Target, a DUF1320 domain-containing protein from Alistipes: MTDLLITAAEVLETAFPSNEYVPEGMIVPARIETAQLGFLRPVFGKLYDKLGEEPYAAFCRTYIKPALAYYVRYLMVDEQCAAIGAAGVRQNKSAYTEAVPDSRLHRLRRQARNDADTLLDKAIDYVENNPAMFPEYDPKENIRRRVLIKGGFIL

Starting minibinder: HDPNIKPFPFLFEVEADGEKIFKFLVVIEVEKQPGAEYTVEIEVYPYANPEGKPTVEIDIYIYADGEEVSLVIITIEIGDDNEVEIDIEQVN

In silico complex, binder last:
């Protein structure tokens, strides 16, 4: 297990507002680790290895934890979408299945990812505007700058 | 050429570290709804897969009169020698 930068309680407080309660046990450590390794490490590189250390505590609290919480939310919603698609005719028995149609689940997935990406963009902007505070960060190693997709809908 | 089918073609280029490494065409077909206004929205999401490989997800949404009629998720994994693996999933 990598060192986790957020607790399950913090994820719930940040990305799951109080209008519906998700049990803390559903936020398993492996999901948090997946979010860190999939979305934070490819962006921050060597800086990622230092995020748990004292000099970055305020940065993590203000910028990393909000983004990370929303990536965890994204992974949970994404898992529900994948389960529906893989099952074909079988219905997902999660707490949200009866109240949320498939198209709205897709919308929630998209919204969660875009919210997470927006918060991560804020963190990246802060790091790039304060390079003396973040000497381990290299923008040339940031996956968002290394891999690009061009093109789209054609006629 | 099926008159009950409306095709939506997409041409994408994958670039890694400043070099164009792959180009591909995907055609998404939906049932034609006479008189409908269609909207296409594309989201592009870079990340690392569980093995640490650079990965990009392309989500293509097609709406007819504001209702989602198609969601296609394309996952592109980029290997060490710029080897590209593509997975296409029709979700809707």
């Amino acid at each position: 297990m990598t060192d986790l930068l957020i607790t399950a309680a913090e994820v719930l407080e940040t990305a799951f507002p109080s209008n519906e309660y998700v049990p803390e046990g559903m936020i398993v450590p492996a999901r948090i680790e997946t979010a860190q390794l999939g979305f934070l490490r490819p962006v921050f590189g060597k800086l990622y290895d230092k995020l748990g250390e004292e000099p970055y505590a305020a940065f993590c609290r203000t910028y990393i934890k909000p983004a990370l919480a929303y990536y965890v939310r994204y992974l949970m919603v994404d898992e529900q979408c994948a389960a529906i698609g893989a099952a074909g005719v079988r219905q997902n028995k999660s707490a949200y299945t009866e109240a949320v149609p498939d198209s709205r689940l897709h919308r929630l997935r998209r919204q969660a990812r875009n919210d997470a990406d927006t918060l991560l963009d804020k963190a990246i902007d802060y790091v790039e505007n304060n390079p003396a505070m973040f000497p381990e960060y290299d923008p040339k190693e940031n996956i968002r700058r290394r891999v690009l997709i061009k093109g789209g809908f054609i006629l | 050429h099926d008159p009950n089918i409306k095709p939506f073609p997409f041409l994408f280029e994958v670039e890694a570290d400043g070099e164009k490494i792959f180009k591909f065409l995907v055609v998404i077909e939906v049932e034609k709804q006479p008189g409908a206004e269609y909207t296409v929205e594309i989201e592009v999401y870079p990340y690392a897969n569980p093995e640490g490989k650079p990965t990009v997800e392309i989500d293509i949404y097609i709406y007819a009169d504001g209702e989602e009629v198609s969601l296609v998720i394309i996952t592109i994994e980029i290997g060490d020698d710029n080897e590209v693996e593509i997975d296409i999933e029709q979700v809707n």

All structures here are predicted, and each effect on binding is computed from the modelled complex rather than measured.

What happens with I58T, a substitution in the binder's fourth strand?

Result: The candidate is predicted to bind worse than its parent, the starting design. I58 rests against target I149, which threonine only grazes, and binder V14, V40 and E41 also lose packing contacts. A smaller, polar side chain probably covers this hydrophobic spot poorly. I58 stays.

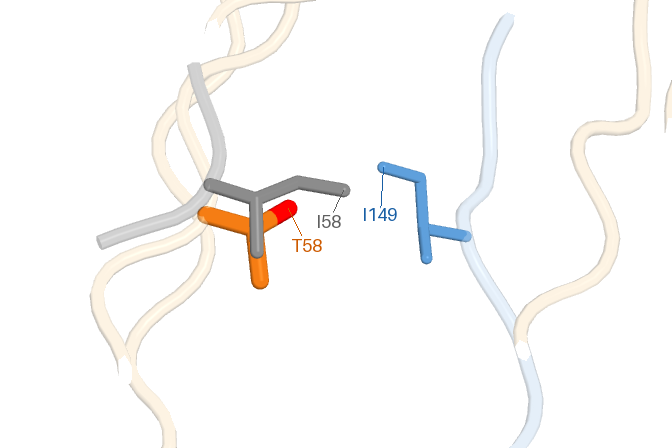
I58T beside target I149, with the old side chain in gray, the new one in orange and the target residue in blue. In every panel, a dashed line is a polar contact in that particular model; the text follows the consensus of the predictions, so the two can differ.

How does I78G, in the binder's fifth strand, fare?

Result: The modelled interface deteriorates sharply, and I78 is kept. Isoleucine lies against target V147, but the glycine candidate cannot be placed reliably on the target, so its contacts are unknown. Glycine removes hydrophobic bulk and may also loosen the strand.

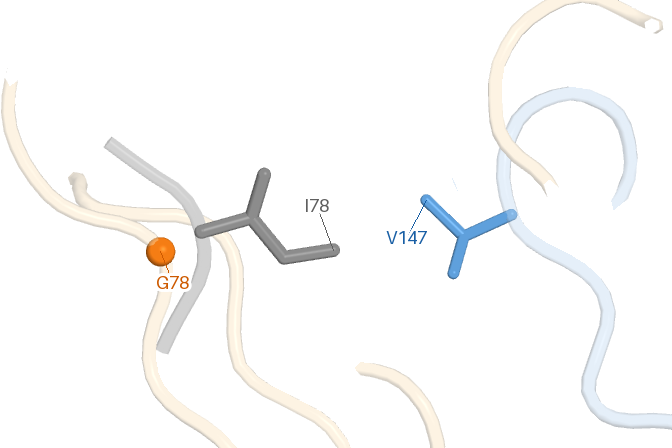
The site of I78G, with target V147.

What does Y45H do in the binder's third strand?

Result: The modelled interface improves. Both rings lie against target R113, but tyrosine hydrogen-bonds to target N114 and histidine to target D117. Pairing a compact ring with that carboxylate may be the advantage, even though binder P46 loses its backbone hydrogen bond to R113. This candidate becomes the parent.

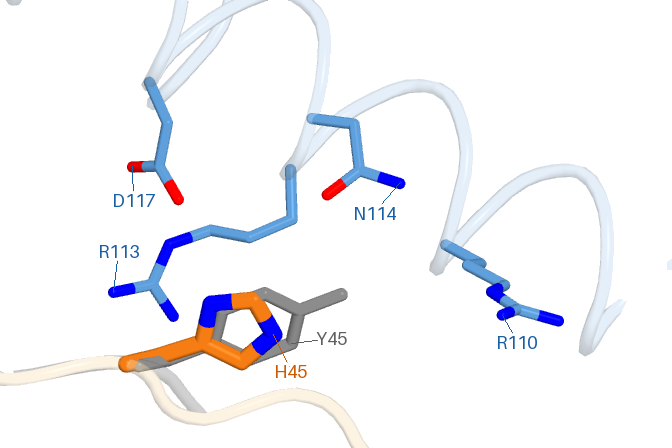
Y45H among target R110, R113, N114 and D117.

What follows from Y61Q, in the binder's fourth strand?

Result: Predicted binding is worse, so Y61 remains. Glutamine still touches target R110, but binder E41 loses its salt bridge to that arginine, E43 its packing and Y63 its hydrogen bond. The broad tyrosine ring may hold R110 where these partners can reach it.

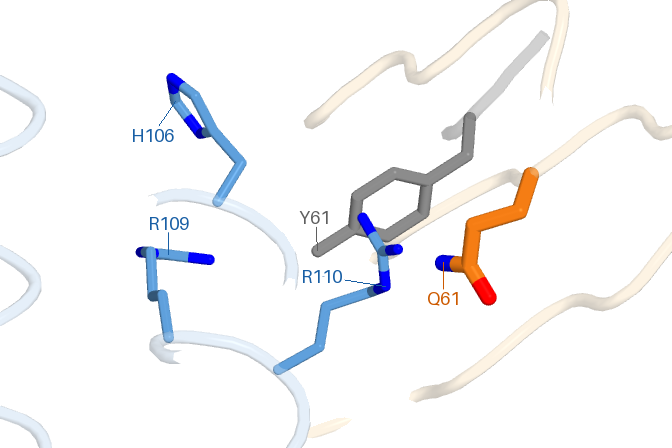
Y61Q with target H106, R109 and R110.

How does I42F, in the binder's third strand, compare with the parent?

Result: The modelled interface is essentially unchanged. Either side chain sits against target G152, so the aromatic ring appears to be accommodated without finding another partner. The parent keeps I42.

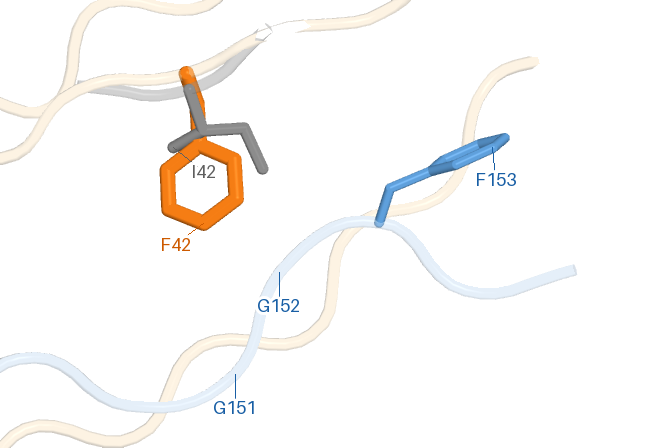
I42F alongside target G151, G152 and F153.

What about V44F, two positions along the same strand?

Result: This candidate is predicted to bind worse and is set aside. Phenylalanine meets target I149 as valine does, but binder P46 loses contact with target R144. The extra bulk may nudge this stretch of the binder out of position.

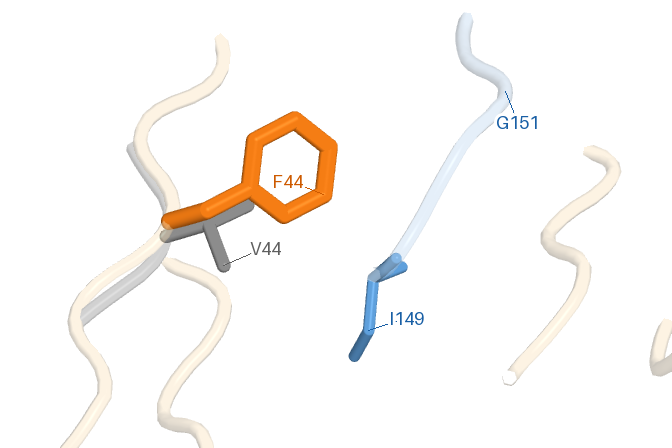
V44F near target I149 and G151.

What is the effect of L25V, in the binder's second strand?

Result: Predicted binding stays about the same. Leucine only brushes target I154, and the shorter valine has no consistent partner, suggesting a marginal position. Elsewhere, binder N92 gains contact with target H106 while binder V40 loses target F153. L25 is retained.

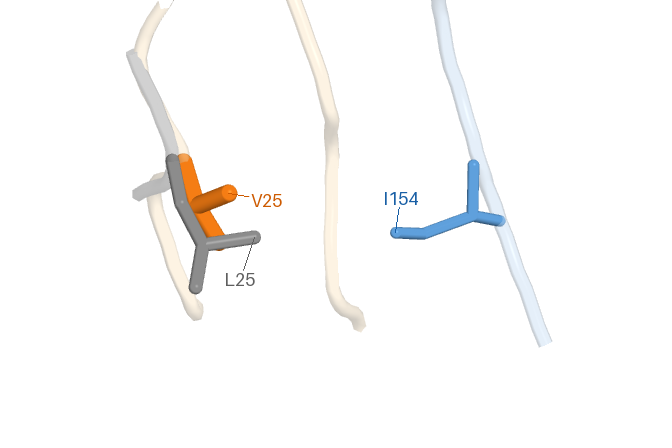
L25V shown with target I154.

How does the complex respond to F10V, in the binder's first strand?

Result: The modelled interface deteriorates. Phenylalanine spans target G152 and F153, whereas valine reaches only G152. The backbone pairing also shifts: binder P9 bonds to target L155 instead of I154, and binder L11 gains a bond to F153, which binder F8 no longer touches. The large ring probably helps seat the end of the target chain, and F10 stays.

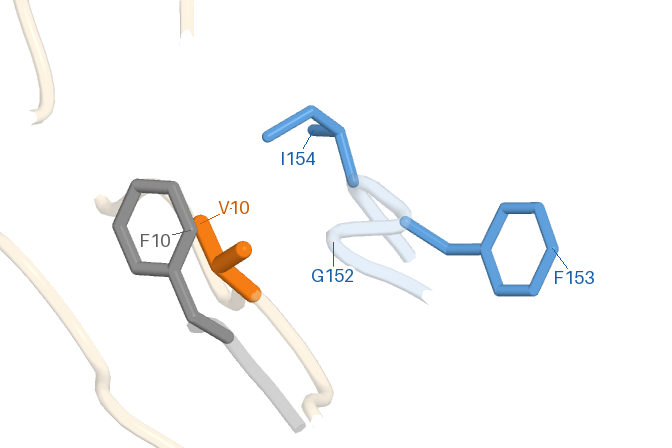
F10V with target G152, F153 and I154.

What comes of P54E, in the binder's fourth strand?

Result: The candidate is predicted to bind better. Glutamate preserves proline's contact with target I143 and adds a salt bridge to target R146, while binder A48 gains packing against target G38. The new charge pair plausibly outweighs contacts lost by binder F12, V56 and E68. P54E joins Y45H in the parent.

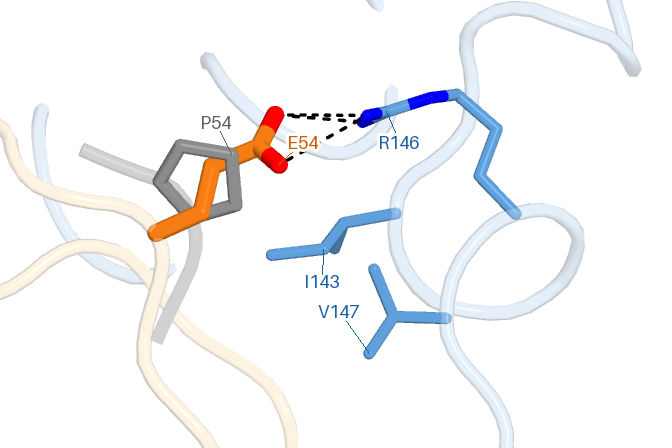
P54E beside target I143, R146 and V147.

What happens when E15K is made in the binder's first strand?

Result: The modelled interface deteriorates. The backbone hydrogen bond to target L148 survives, but the salt bridge with target K150 gives way to two neighbouring positive charges. That reversal is the likely cost, despite contacts regained by binder F12 and E68. The parent keeps E15.

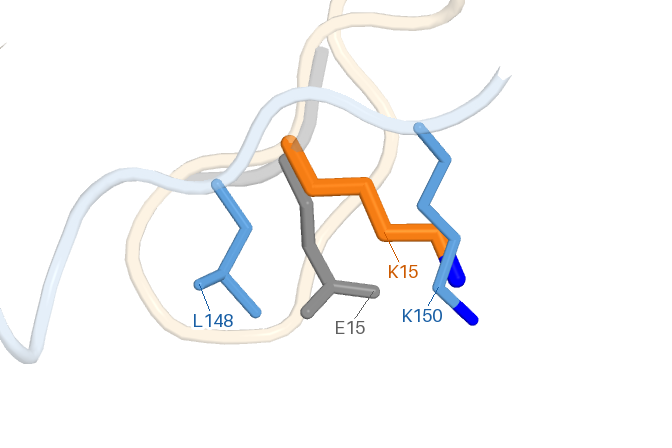
E15K with target L148 and K150.

Where does L71M, in the binder's fifth strand, leave the design?

Result: It is predicted to bind about as well as the parent. Leucine skims target H106 and methionine skims target R109, so neither seems to contribute much. Binder A48 also loses its packing against target G38. The substitution is not adopted.

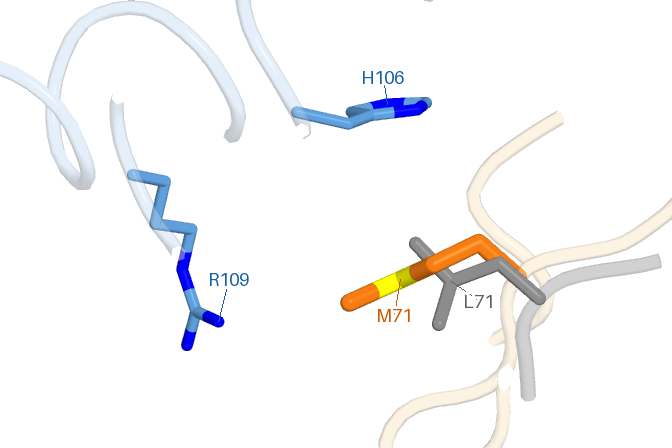
L71M near target H106 and R109.

What does K23E do in the binder's second strand?

Result: The modelled interface improves, and K23E is carried into the parent. Contacts do not explain this, since neither residue consistently touches the target. One possibility is that a more negative binder better complements a site rich in arginine.

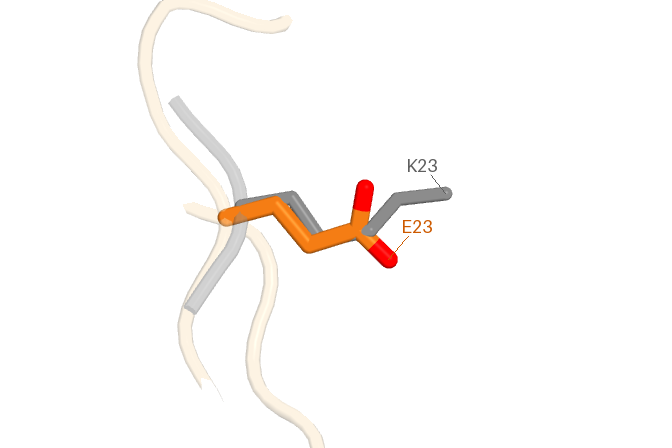
K23E on the binder, with no target residue near enough to draw.

How does H45R, back in the binder's third strand, fare?

Result: Predicted binding worsens, so H45 is retained. Arginine keeps the packing against target R113, turns the hydrogen bond with target D117 into a salt bridge and bonds to target N114. However, it also brings a positive charge close to target R110 and R113. Repulsion may outweigh the gains, a cost that mostly neutral histidine would avoid.

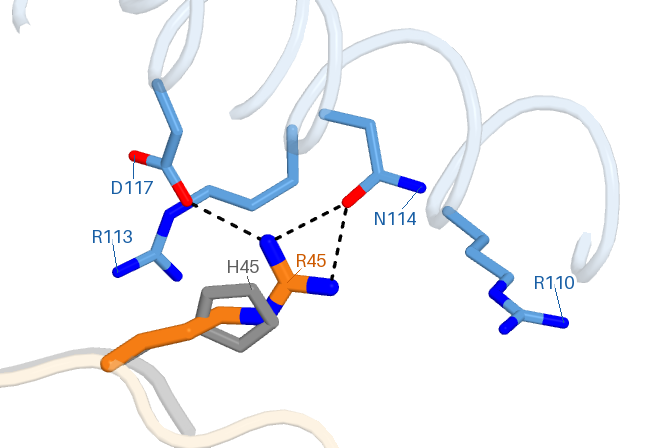
H45R among target R110, R113, N114 and D117.

What is the effect of E54H, in the binder's fourth strand?

Result: This candidate is predicted to bind far worse. Histidine still lies against target I143, but offers target R146 a hydrogen bond in place of a salt bridge. Contacts gained by binder A48, V56 and E68 do not compensate. Since glutamate outperforms both proline and histidine, its negative charge is probably what matters. E54 stays.

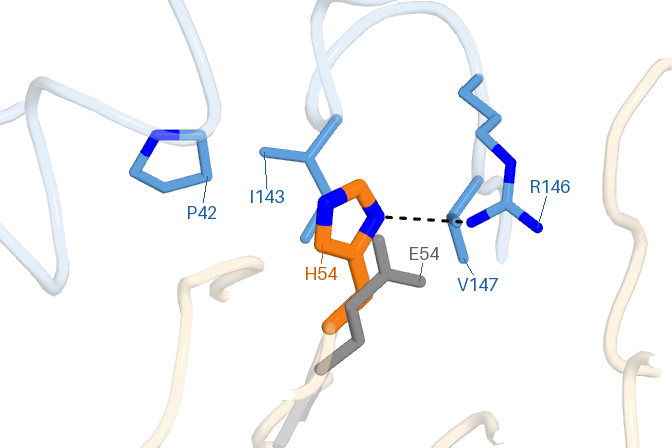
E54H with target P42, I143, R146 and V147.

What follows from D17Q, in the loop after the binder's first strand?

Result: The modelled interface deteriorates, and D17 is kept. Glutamine maintains the backbone hydrogen bond and packing with target R146, but a neutral amide cannot form aspartate's salt bridge. That loss likely counts for more than the contact binder I78 regains with target V147.

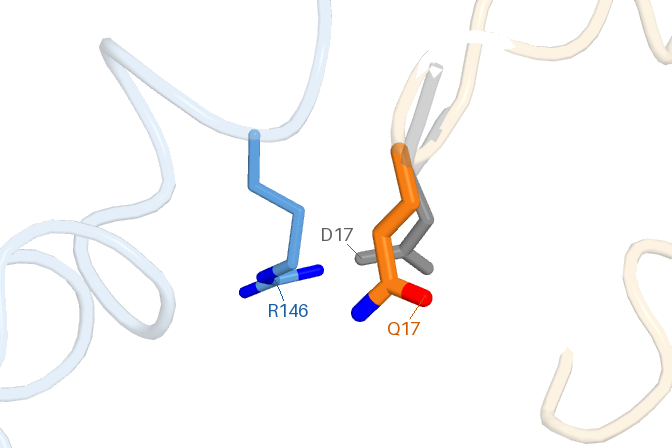
D17Q beside target R146.

The best design carries K23E, Y45H and P54E. Its interface is modelled with confidence, and it is predicted to bind far better than the starting design.

Final sequence: HDPNIKPFPFLFEVEADGEKIFEFLVVIEVEKQPGAEYTVEIEVHPYANPEGKETVEIDIYIYADGEEVSLVIITIEIGDDNEVEIDIEQVN

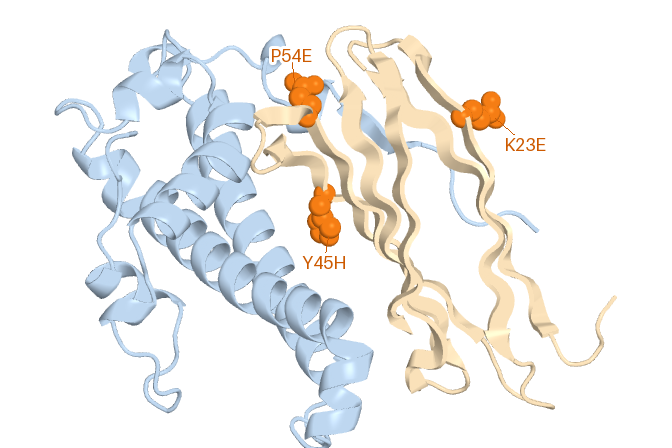
The final complex, with the target in pale blue, the binder in pale orange and the side chains of binder E23, H45 and E54 as orange spheres.

The predictions favor a binder whose first strand pairs with the end of the target chain, through backbone hydrogen bonds from binder P9, L11, E13 and E15 to target I154, G152, K150 and L148. Hydrophobic side chains support this pairing: an aromatic ring at binder position 10 covers target G152 and F153, while binder F12, V14, V44, V56 and I58 gather around target I149.

Around this core, the models prefer acidic side chains facing the target's positive charges: binder E15 at target K150, and binder D17 and E54 at target R146. Binder E41 and E43 likewise pair with target R110, and binder E57 and D59 with target R109, though these four are not varied here. Tyrosine suits binder position 61, histidine suits 45, and glutamate is favored over lysine at 23 even without steady contact.

The predictions argue against removing or reversing the binder's negative charges at 15, 17 and 54, placing arginine at 45, putting a bulky ring at 44, or trading F10, I58, Y61 and especially I78 for smaller residues.